# Side chains at a nanobody interface with a SnoaL-like cyclase

The starting design is a nanobody that sits against a SnoaL-like polyketide cyclase from Kribbella, using its CDR loops and part of its framework.

Target sequence: MTPLAALERILHEGFATGNADIVDEVCAPDLIEHQFGLAGTGAQAREQVKAAIRQVHQLMPDIVYTLEDSVVVGDLVWARGRAKGTATGSFFGPPSNAPIDIALFEMARVVDGRIVEHWGCPDRFALLAQTGALARLG

Starting nanobody: QLQLVESGGGLVQAGGSMRLSCAASGSIIGYINGWHRQAPGKQRELVAAIDGGGIYYDDSVKGRFTISRDNTKNTVYLQMNSLKVEDTAVYYCARHVVDLNKIRSYWGQGTQVTVSS

Predicted starting complex, target first:
């Protein structure tokens, strides 16, 4: 499985569907996760990614991911994409029902068809603004 | 430890302008930086926020206030124009660190802005 294919699987078969078990198929047991809020290693990292998959699906059951540009260099994939959906779930307050369209930047190291190391940067500022949650900070 | 220090507050006549500064003891890159205010007897409210990709304004200040930052000085600014008496408040700068299910917020001590008629 190519580095790009591994990244697309966790997005399309996991985050887009709420299927947290994808982590056991696509991530290495000793995964290193760098994304803020999910950072950790091994089982801790895998469980945090699984929880994130469930939480994103609860917030936006209709979320769709599109990778717009990618570059593969050796075992690394770099990608720029979009996440779109409707925020029908609760997120720092009552459901907004707002349409969501945010950028995301992803990087993964893939060895033997499994993600061994991951960085992610979804545009959380845009998400908070679009849901109205930003106005409720503080 | 993170320190946020506001400056630039004081007394100004209605219709006037004032610029607030918030100096951070460390990098402001990668975080949501905001200005909040608390008028007497009211809850603290978000006025404006900025991160690397976007800017937010409360409707009550949109078009009158401008948030900006200088990453090399680790400083966030609030330019306040066309000030109204109802803008009178203690203004706090803040850093917000957001993950999927919680927000951690760090606050300055606040600076008083008083707008006189």
């Amino acid at each position: 499985m190519t580095p790009l294919a591994a990244l697309e699987r966790i997005l399309h078969e996991g985050f887009a569907t709420g299927n947290a078990d994808i982590v056991d198929e696509v991530c290495a047991p000793d995964l290193i996760e760098h994304q803020f809020g999910l950072a950790g290693t091994g089982a801790q990292a895998r469980e945090q990614v699984k929880a994130a998959i469930r939480q994103v699906h609860q917030l936006m059951p209709d979320i769709v991911y599109t990778l717009e540009d990618s570059v593969v260099v050796g075992d690394l994939v770099w990608a720029r994409g979009r996440a779109k959906g409707t925020a029908t779930g609760s997120f720092f307050g009552p459901p907004s029902n707002a349409p969501i369209d945010i950028a995301l930047f992803e990087m993964a190291r893939v060895v033997d068809g499994r993600i061994v190391e991951h960085w992610g940067c979804p545009d959380r500022f845009a998400l908070l603004a679009q849901t109205g949650a930003l106005a409720r900070l503080g | 430890q993170l320190q946020l220090v506001e400056s630039g507050g004081g007394l100004v006549q209605a219709g006037g302008s004032m610029r607030l500064s918030c100096a951070a003891s460390g990098s402001i890159i990668g975080y949501i930086n905001g200005w909040h205010r608390q008028a007497p007897g009211k809850q603290r409210e978000l006025v404006a926020a900025i991160d690397g990709g976007g800017i937010y304004y409360d409707d009550s200040v949109k078009g009158r206030f401008t948030i900006s930052r200088d990453n090399t000085k680790n400083t966030v600014y609030l330019q306040m124009n066309s000030l109204k008496v109802e803008d009178t408040a203690v203004y706090y700068c803040a850093r917000h660190v957001v993950d999927l299910n919680k927000i951690r917020s760090y606050w300055g001590q606040g600076t008083q802005v008083t707008v006189s008629s």

Numbering is sequential along each chain, with no antibody scheme, and residues belong to the nanobody unless marked as the target's. The structures and outcomes here are all predictions, with no affinity measurements behind them.

I32 in CDR1 and A49 and D51 in CDR2 gather around target F125, a helix residue. Framework L46 and CDR2's Y56 cover target L134 and A135, while framework H36 hydrogen-bonds to the backbone of target L137 and W107 meets target G138. CDR3 spreads across target F36, G37, A52, F92, L128 and L137. Each step edits the running best, initially this design, and is compared with it.

## CDR3 at target L137, CDR1 and CDR2 along the helices

Step 1 is H96I+I103S, in CDR3. Both original residues rest on target L137, and I103 also touches target F92. The variant comes out far behind in the prediction and has no reliable bound arrangement. Serine may leave these hydrophobic side chains uncovered, though losing the histidine ring could matter too.

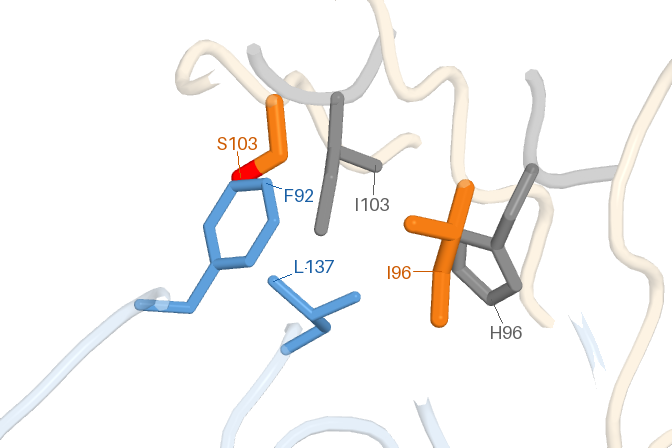
H96I+I103S beside target F92 and L137, with old side chains gray, new ones orange and target residues blue. The close-ups each come from a single predicted structure, whose polar contacts are dashed; the text follows the consensus of the predictions, so the two can differ.

Step 2, I32V+Y56P, changes the isoleucine on target F125 and the tyrosine on target L134 and A135. The prediction puts it far behind, with its placement uncertain. Both edits remove packing surface, and proline may also distort the CDR2 backbone.

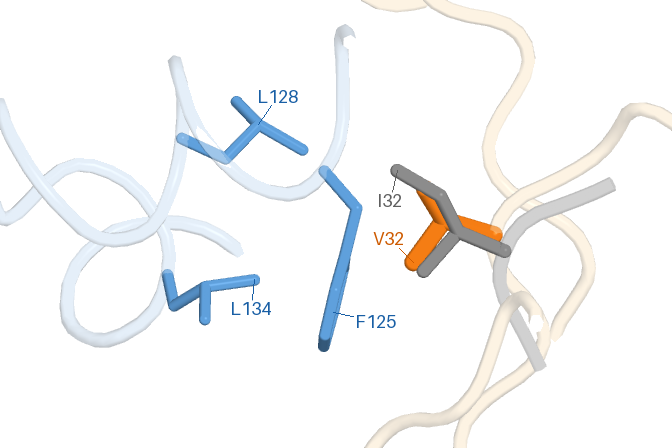
I32V with target F125, L128 and L134.

Step 3 is I32Y+I55W. I32 lies against target F125, which CDR2's I55 only grazes. This pair also finishes far behind in the prediction. No dependable contacts emerge to explain it, but two large aromatic side chains might crowd the site.

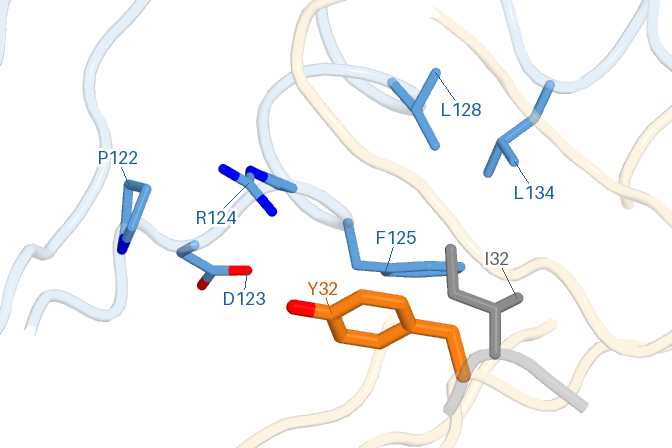
I32Y near target D123, R124, F125 and L128.

## The middle of CDR3 and the contact with target D123

Step 4, D99T+L100E, replaces the CDR3 residues that touch target G37 and A52, respectively. It comes out behind in the prediction, without a well-defined complex. One possible cost is putting charged glutamate where leucine met a nonpolar alanine.

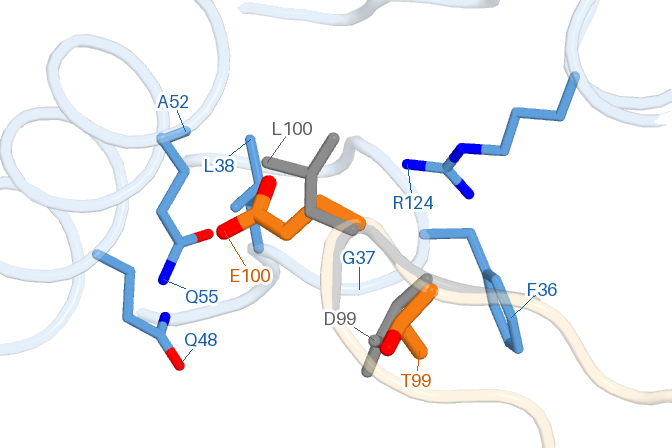
D99T+L100E among target F36, G37, L38, A52 and Q55.

Step 5 combines D51L+N101W. D51 touches target F125 and sits near the like charge of target D123, while CDR3's N101 brushes target Q55 and F92. The variant falls far behind in the prediction and cannot be placed reliably. Any relief of charge repulsion seems to be outweighed, perhaps by tryptophan's bulk or by a role for aspartate in shaping CDR2.

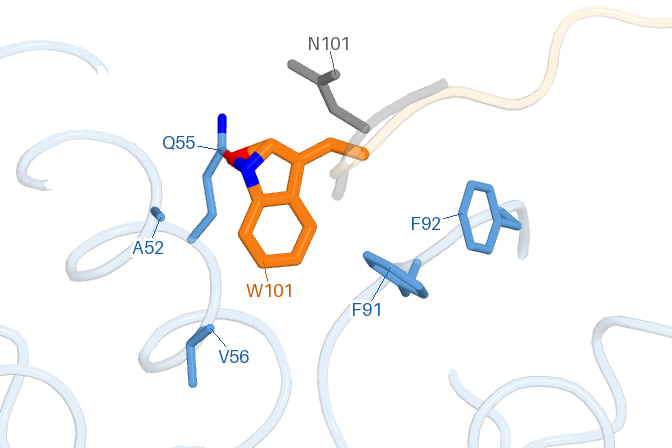
N101W with target Q55, V56, F91 and F92.

Step 6 is V97L+N101F, changing the valine on target F36 and the same lightly engaged asparagine. It comes out ahead in the prediction and becomes the running best, so both edits carry forward. L97 keeps the contact with target F36, F101 lies against target Q55, V56 and L59, and V98 gains target R124. Phenylalanine plausibly covers a partly hydrophobic surface that asparagine hardly used, although its effect cannot be separated from leucine's.

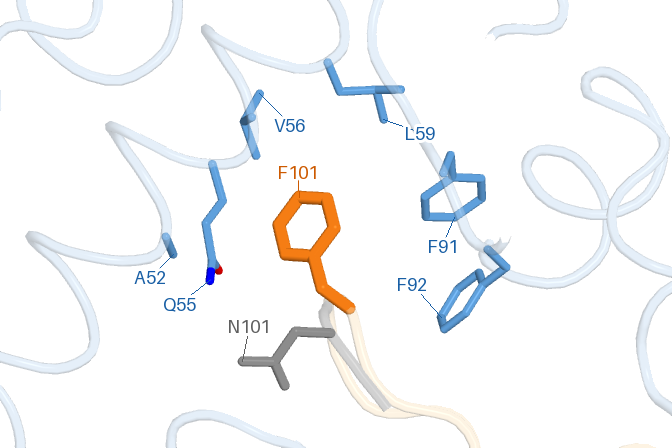
N101F with target Q55, V56, L59 and F92.

## Around target F125, L128 and L137

Step 7 makes I55W+I103W. I55 skims target F125, and I103 contacts target F92 and L137. In the prediction, the pair lands behind the running best. W55 remains peripheral, while W103 keeps the old partners and adds target G138. S105 gains a hydrogen bond to that glycine's backbone and V98 reaches target L137, but H36 loses its packing on target L137 and V98 leaves target R124. The added bulk seems to rearrange the interface at a net cost.

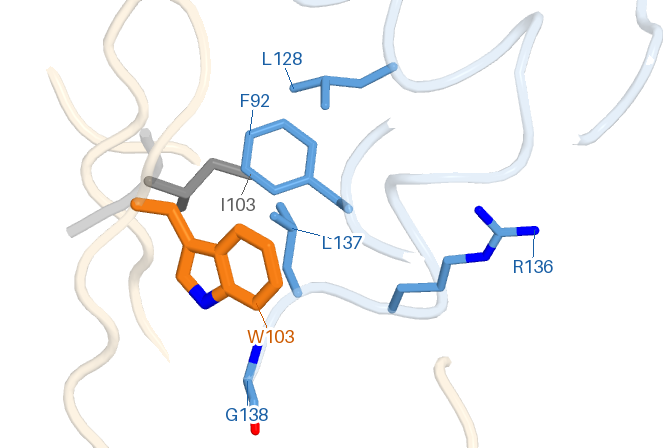
I103W beside target F92, L137 and G138.

Step 8 is I32E+Y56K. In the running best both original residues touch target F125, and Y56 also meets target L134. The result is far behind in the prediction, with no trustworthy binding geometry. Charged groups pay to shed water, and this hydrophobic patch probably offers little in return.

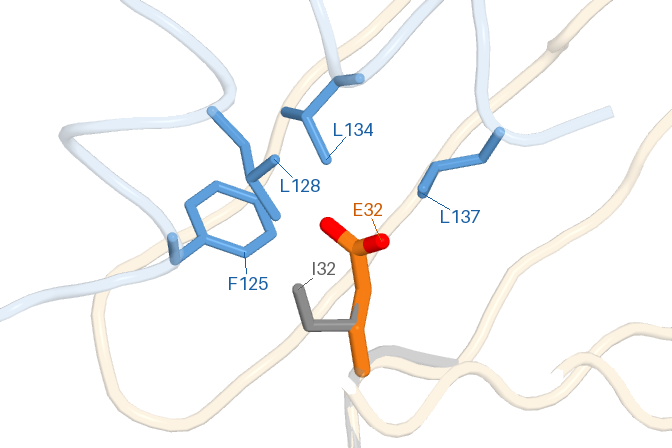
I32E, overlaid on the earlier design's pose, with target F125, L128, L134 and L137.

Step 9, G54S+V98L, alters a CDR2 glycine at the edge of target F125 and the CDR3 valine on target R124 and L128. It trails far behind in the prediction, and its contacts are unresolved. Leucine may be too long for the valine's space, or serine may suit CDR2 poorly.

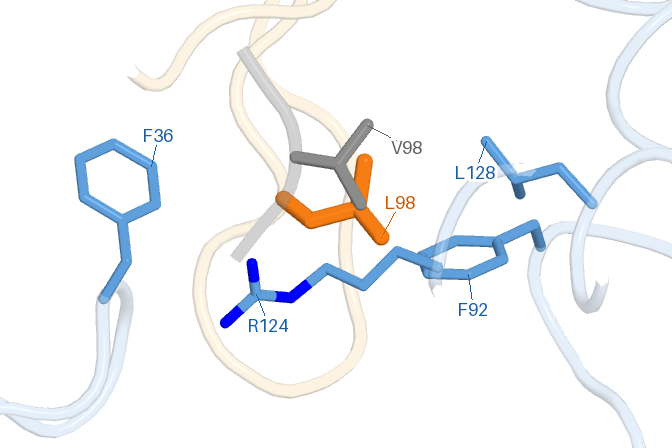
V98L among target F36, F92, R124 and L128.

Step 10 pairs I32T+I50F. I32 sits on target F125, with which CDR2's I50 has only marginal contact. The prediction leaves this variant far behind, without a settled position. Threonine keeps isoleucine's branching but is smaller and more polar, which may weaken packing, while phenylalanine could disturb CDR2.

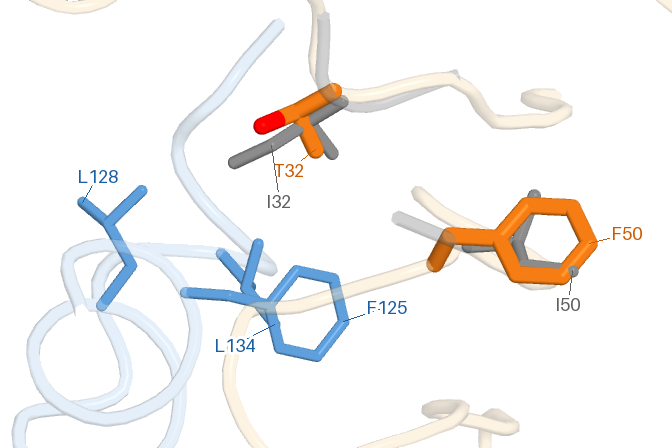
I32T+I50F, overlaid on the earlier design's pose, with target F125, L128 and L134.

Step 11 is I103L+S105A. I103 rests on target F92 and L137, whereas S105 has no consistent target partner. The pair comes out far behind in the prediction. No reliable contacts are available to explain so large an effect from such modest edits, though a change in CDR3's shape is possible.

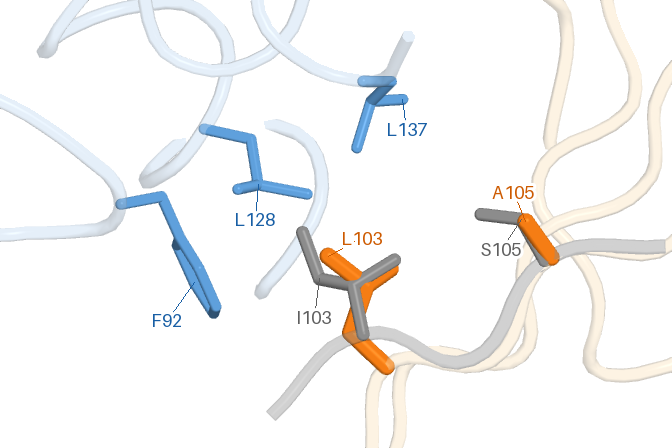
I103L+S105A, overlaid on the earlier design's pose, with target F92, L128 and L137.

Step 12, A49V+G54W, enlarges an alanine that contacts target F125 and a glycine that just reaches it. This variant ends far behind in the prediction, with its orientation in doubt. There may be too little room around the target's ring for one or both replacements.

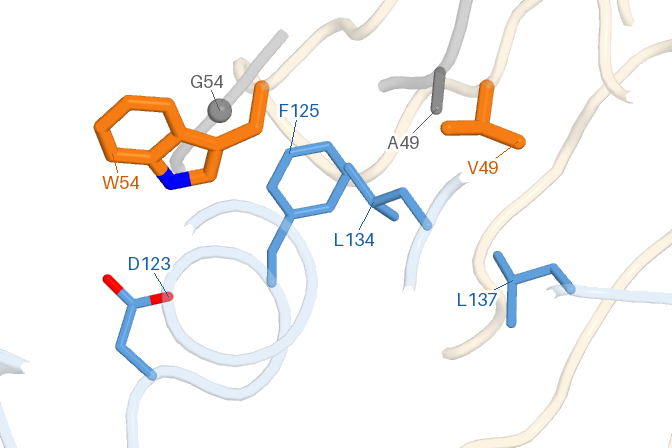
A49V+G54W near target D123, F125, L134 and L137.

Step 13 makes I32L+D99E. I32 meets target F125, and D99 now lies against target F36 and G37. The prediction places the pair far behind and yields no convincing complex. Both edits preserve chemical class, which suggests that shape or length matters at one or both positions.

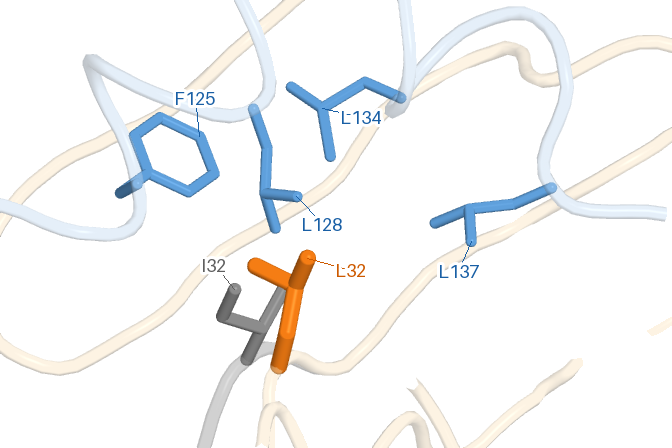
I32L with target F125, L128, L134 and L137.

## CDR3 near target F36 and the edge of CDR2

Step 14 is H96F+L100G. H96 touches target L137, and L100 in the running best touches target V56. The variant drops far behind in the prediction, with no clear placement. Glycine removes a hydrophobic side chain and may loosen the loop, while phenylalanine could not replace any polar interactions made by histidine.

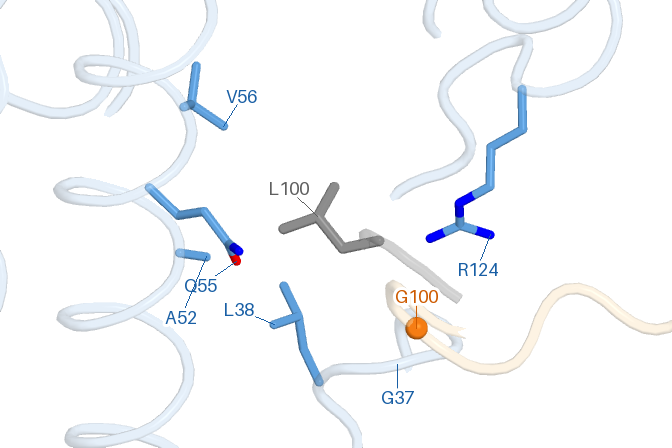
L100G near target L38, A52, Q55 and V56.

Step 15, D99P+I103L, edits the aspartate on target F36 and G37 and the isoleucine on target F92 and L137. It comes out behind in the prediction. P99 retains target F36, L103 keeps the isoleucine's partners, and L100 gains target L38. D51 is no longer close to target D123, but H36 loses its packing on target L137, as in step 7. That loss or proline's rigidity may outweigh the gains.

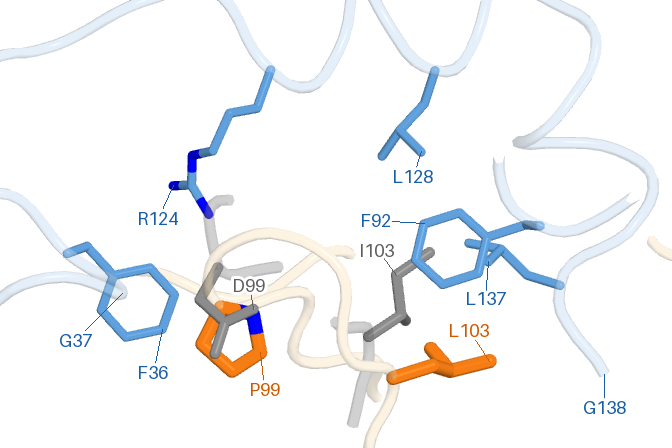
D99P+I103L with target F36, G37, F92 and L137.

Step 16 is G54R+I55T, at two CDR2 positions on the fringe of target F125. The prediction has it about level, and the running best stays unchanged. R54 forms a salt bridge with target D123 and leans on target F125, while T55 stays marginal. Meanwhile A49 loses target F125 and F101 loses target V56, so the gains and losses may cancel.

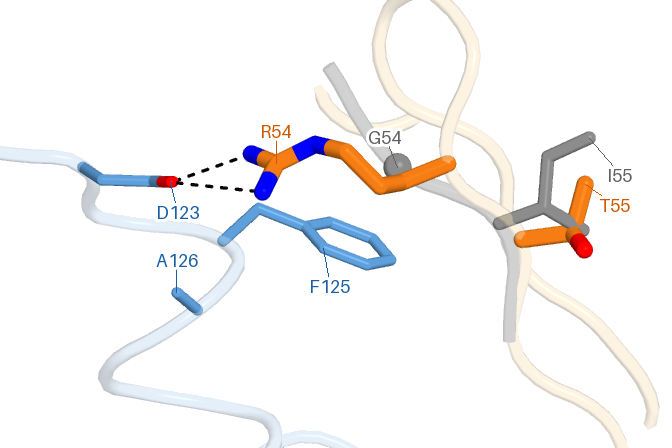
G54R+I55T beside target D123, F125 and A126.

Step 17 combines G54A+D99G, changing the glycine that grazes target F125 and the aspartate on target F36 and G37. It comes out far ahead in the prediction, and both edits join the running best. A54 now rests on target F125. G99 makes only glancing contacts, K102 picks up target F36, and F101 loses target V56. Alanine's methyl group may fill a small gap, while glycine may let CDR3 settle without a charge beside the target's aromatic ring. Neither edit is tested alone, so the credit belongs to the pair.

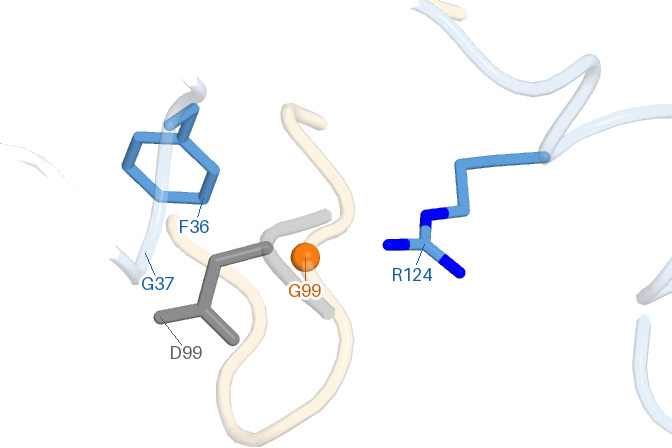
D99G with target F36, G37 and R124.

## The whole interface

The overall best carries G54A+V97L+D99G+N101F: QLQLVESGGGLVQAGGSMRLSCAASGSIIGYINGWHRQAPGKQRELVAAIDGGAIYYDDSVKGRFTISRDNTKNTVYLQMNSLKVEDTAVYYCARHLVGLFKIRSYWGQGTQVTVSS

It comes out far ahead of the start in the prediction, with moderate confidence in the modelled interface.

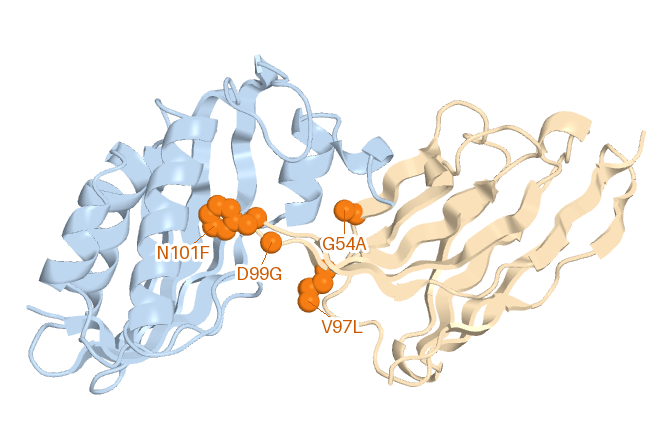
The whole complex, with the target pale blue, the nanobody pale orange and the changes G54A+V97L+D99G+N101F as orange spheres.

Around target F125, the predictions favor compact nonpolar side chains: I32, A49 and A54. Every variant that replaces I32 falls far behind, although each also carries a second edit. D51 remains here despite the nearby negative charge of target D123.

Along target L134 to G138, they favor keeping the rings and aliphatic side chains of H36, L46, Y56, H96, I103 and W107. Variants with serine, leucine or tryptophan at 103 all trail, again with accompanying edits.

In the middle of CDR3, they favor hydrophobic residues around a glycine at 99. L97 meets target F36, joined by K102 and R104, and V98 fits against target R124 and L128. L100 and F101 cover the helix around target A52 and Q55, with F101 also reaching target L38.

The predictions argue against pairs of edits that put charge on these hydrophobic patches, add large aromatics near target F125 or strip away established packing. They favor a close fit that preserves the main contacts, and an added hydrogen bond or salt bridge does not guarantee better predicted binding.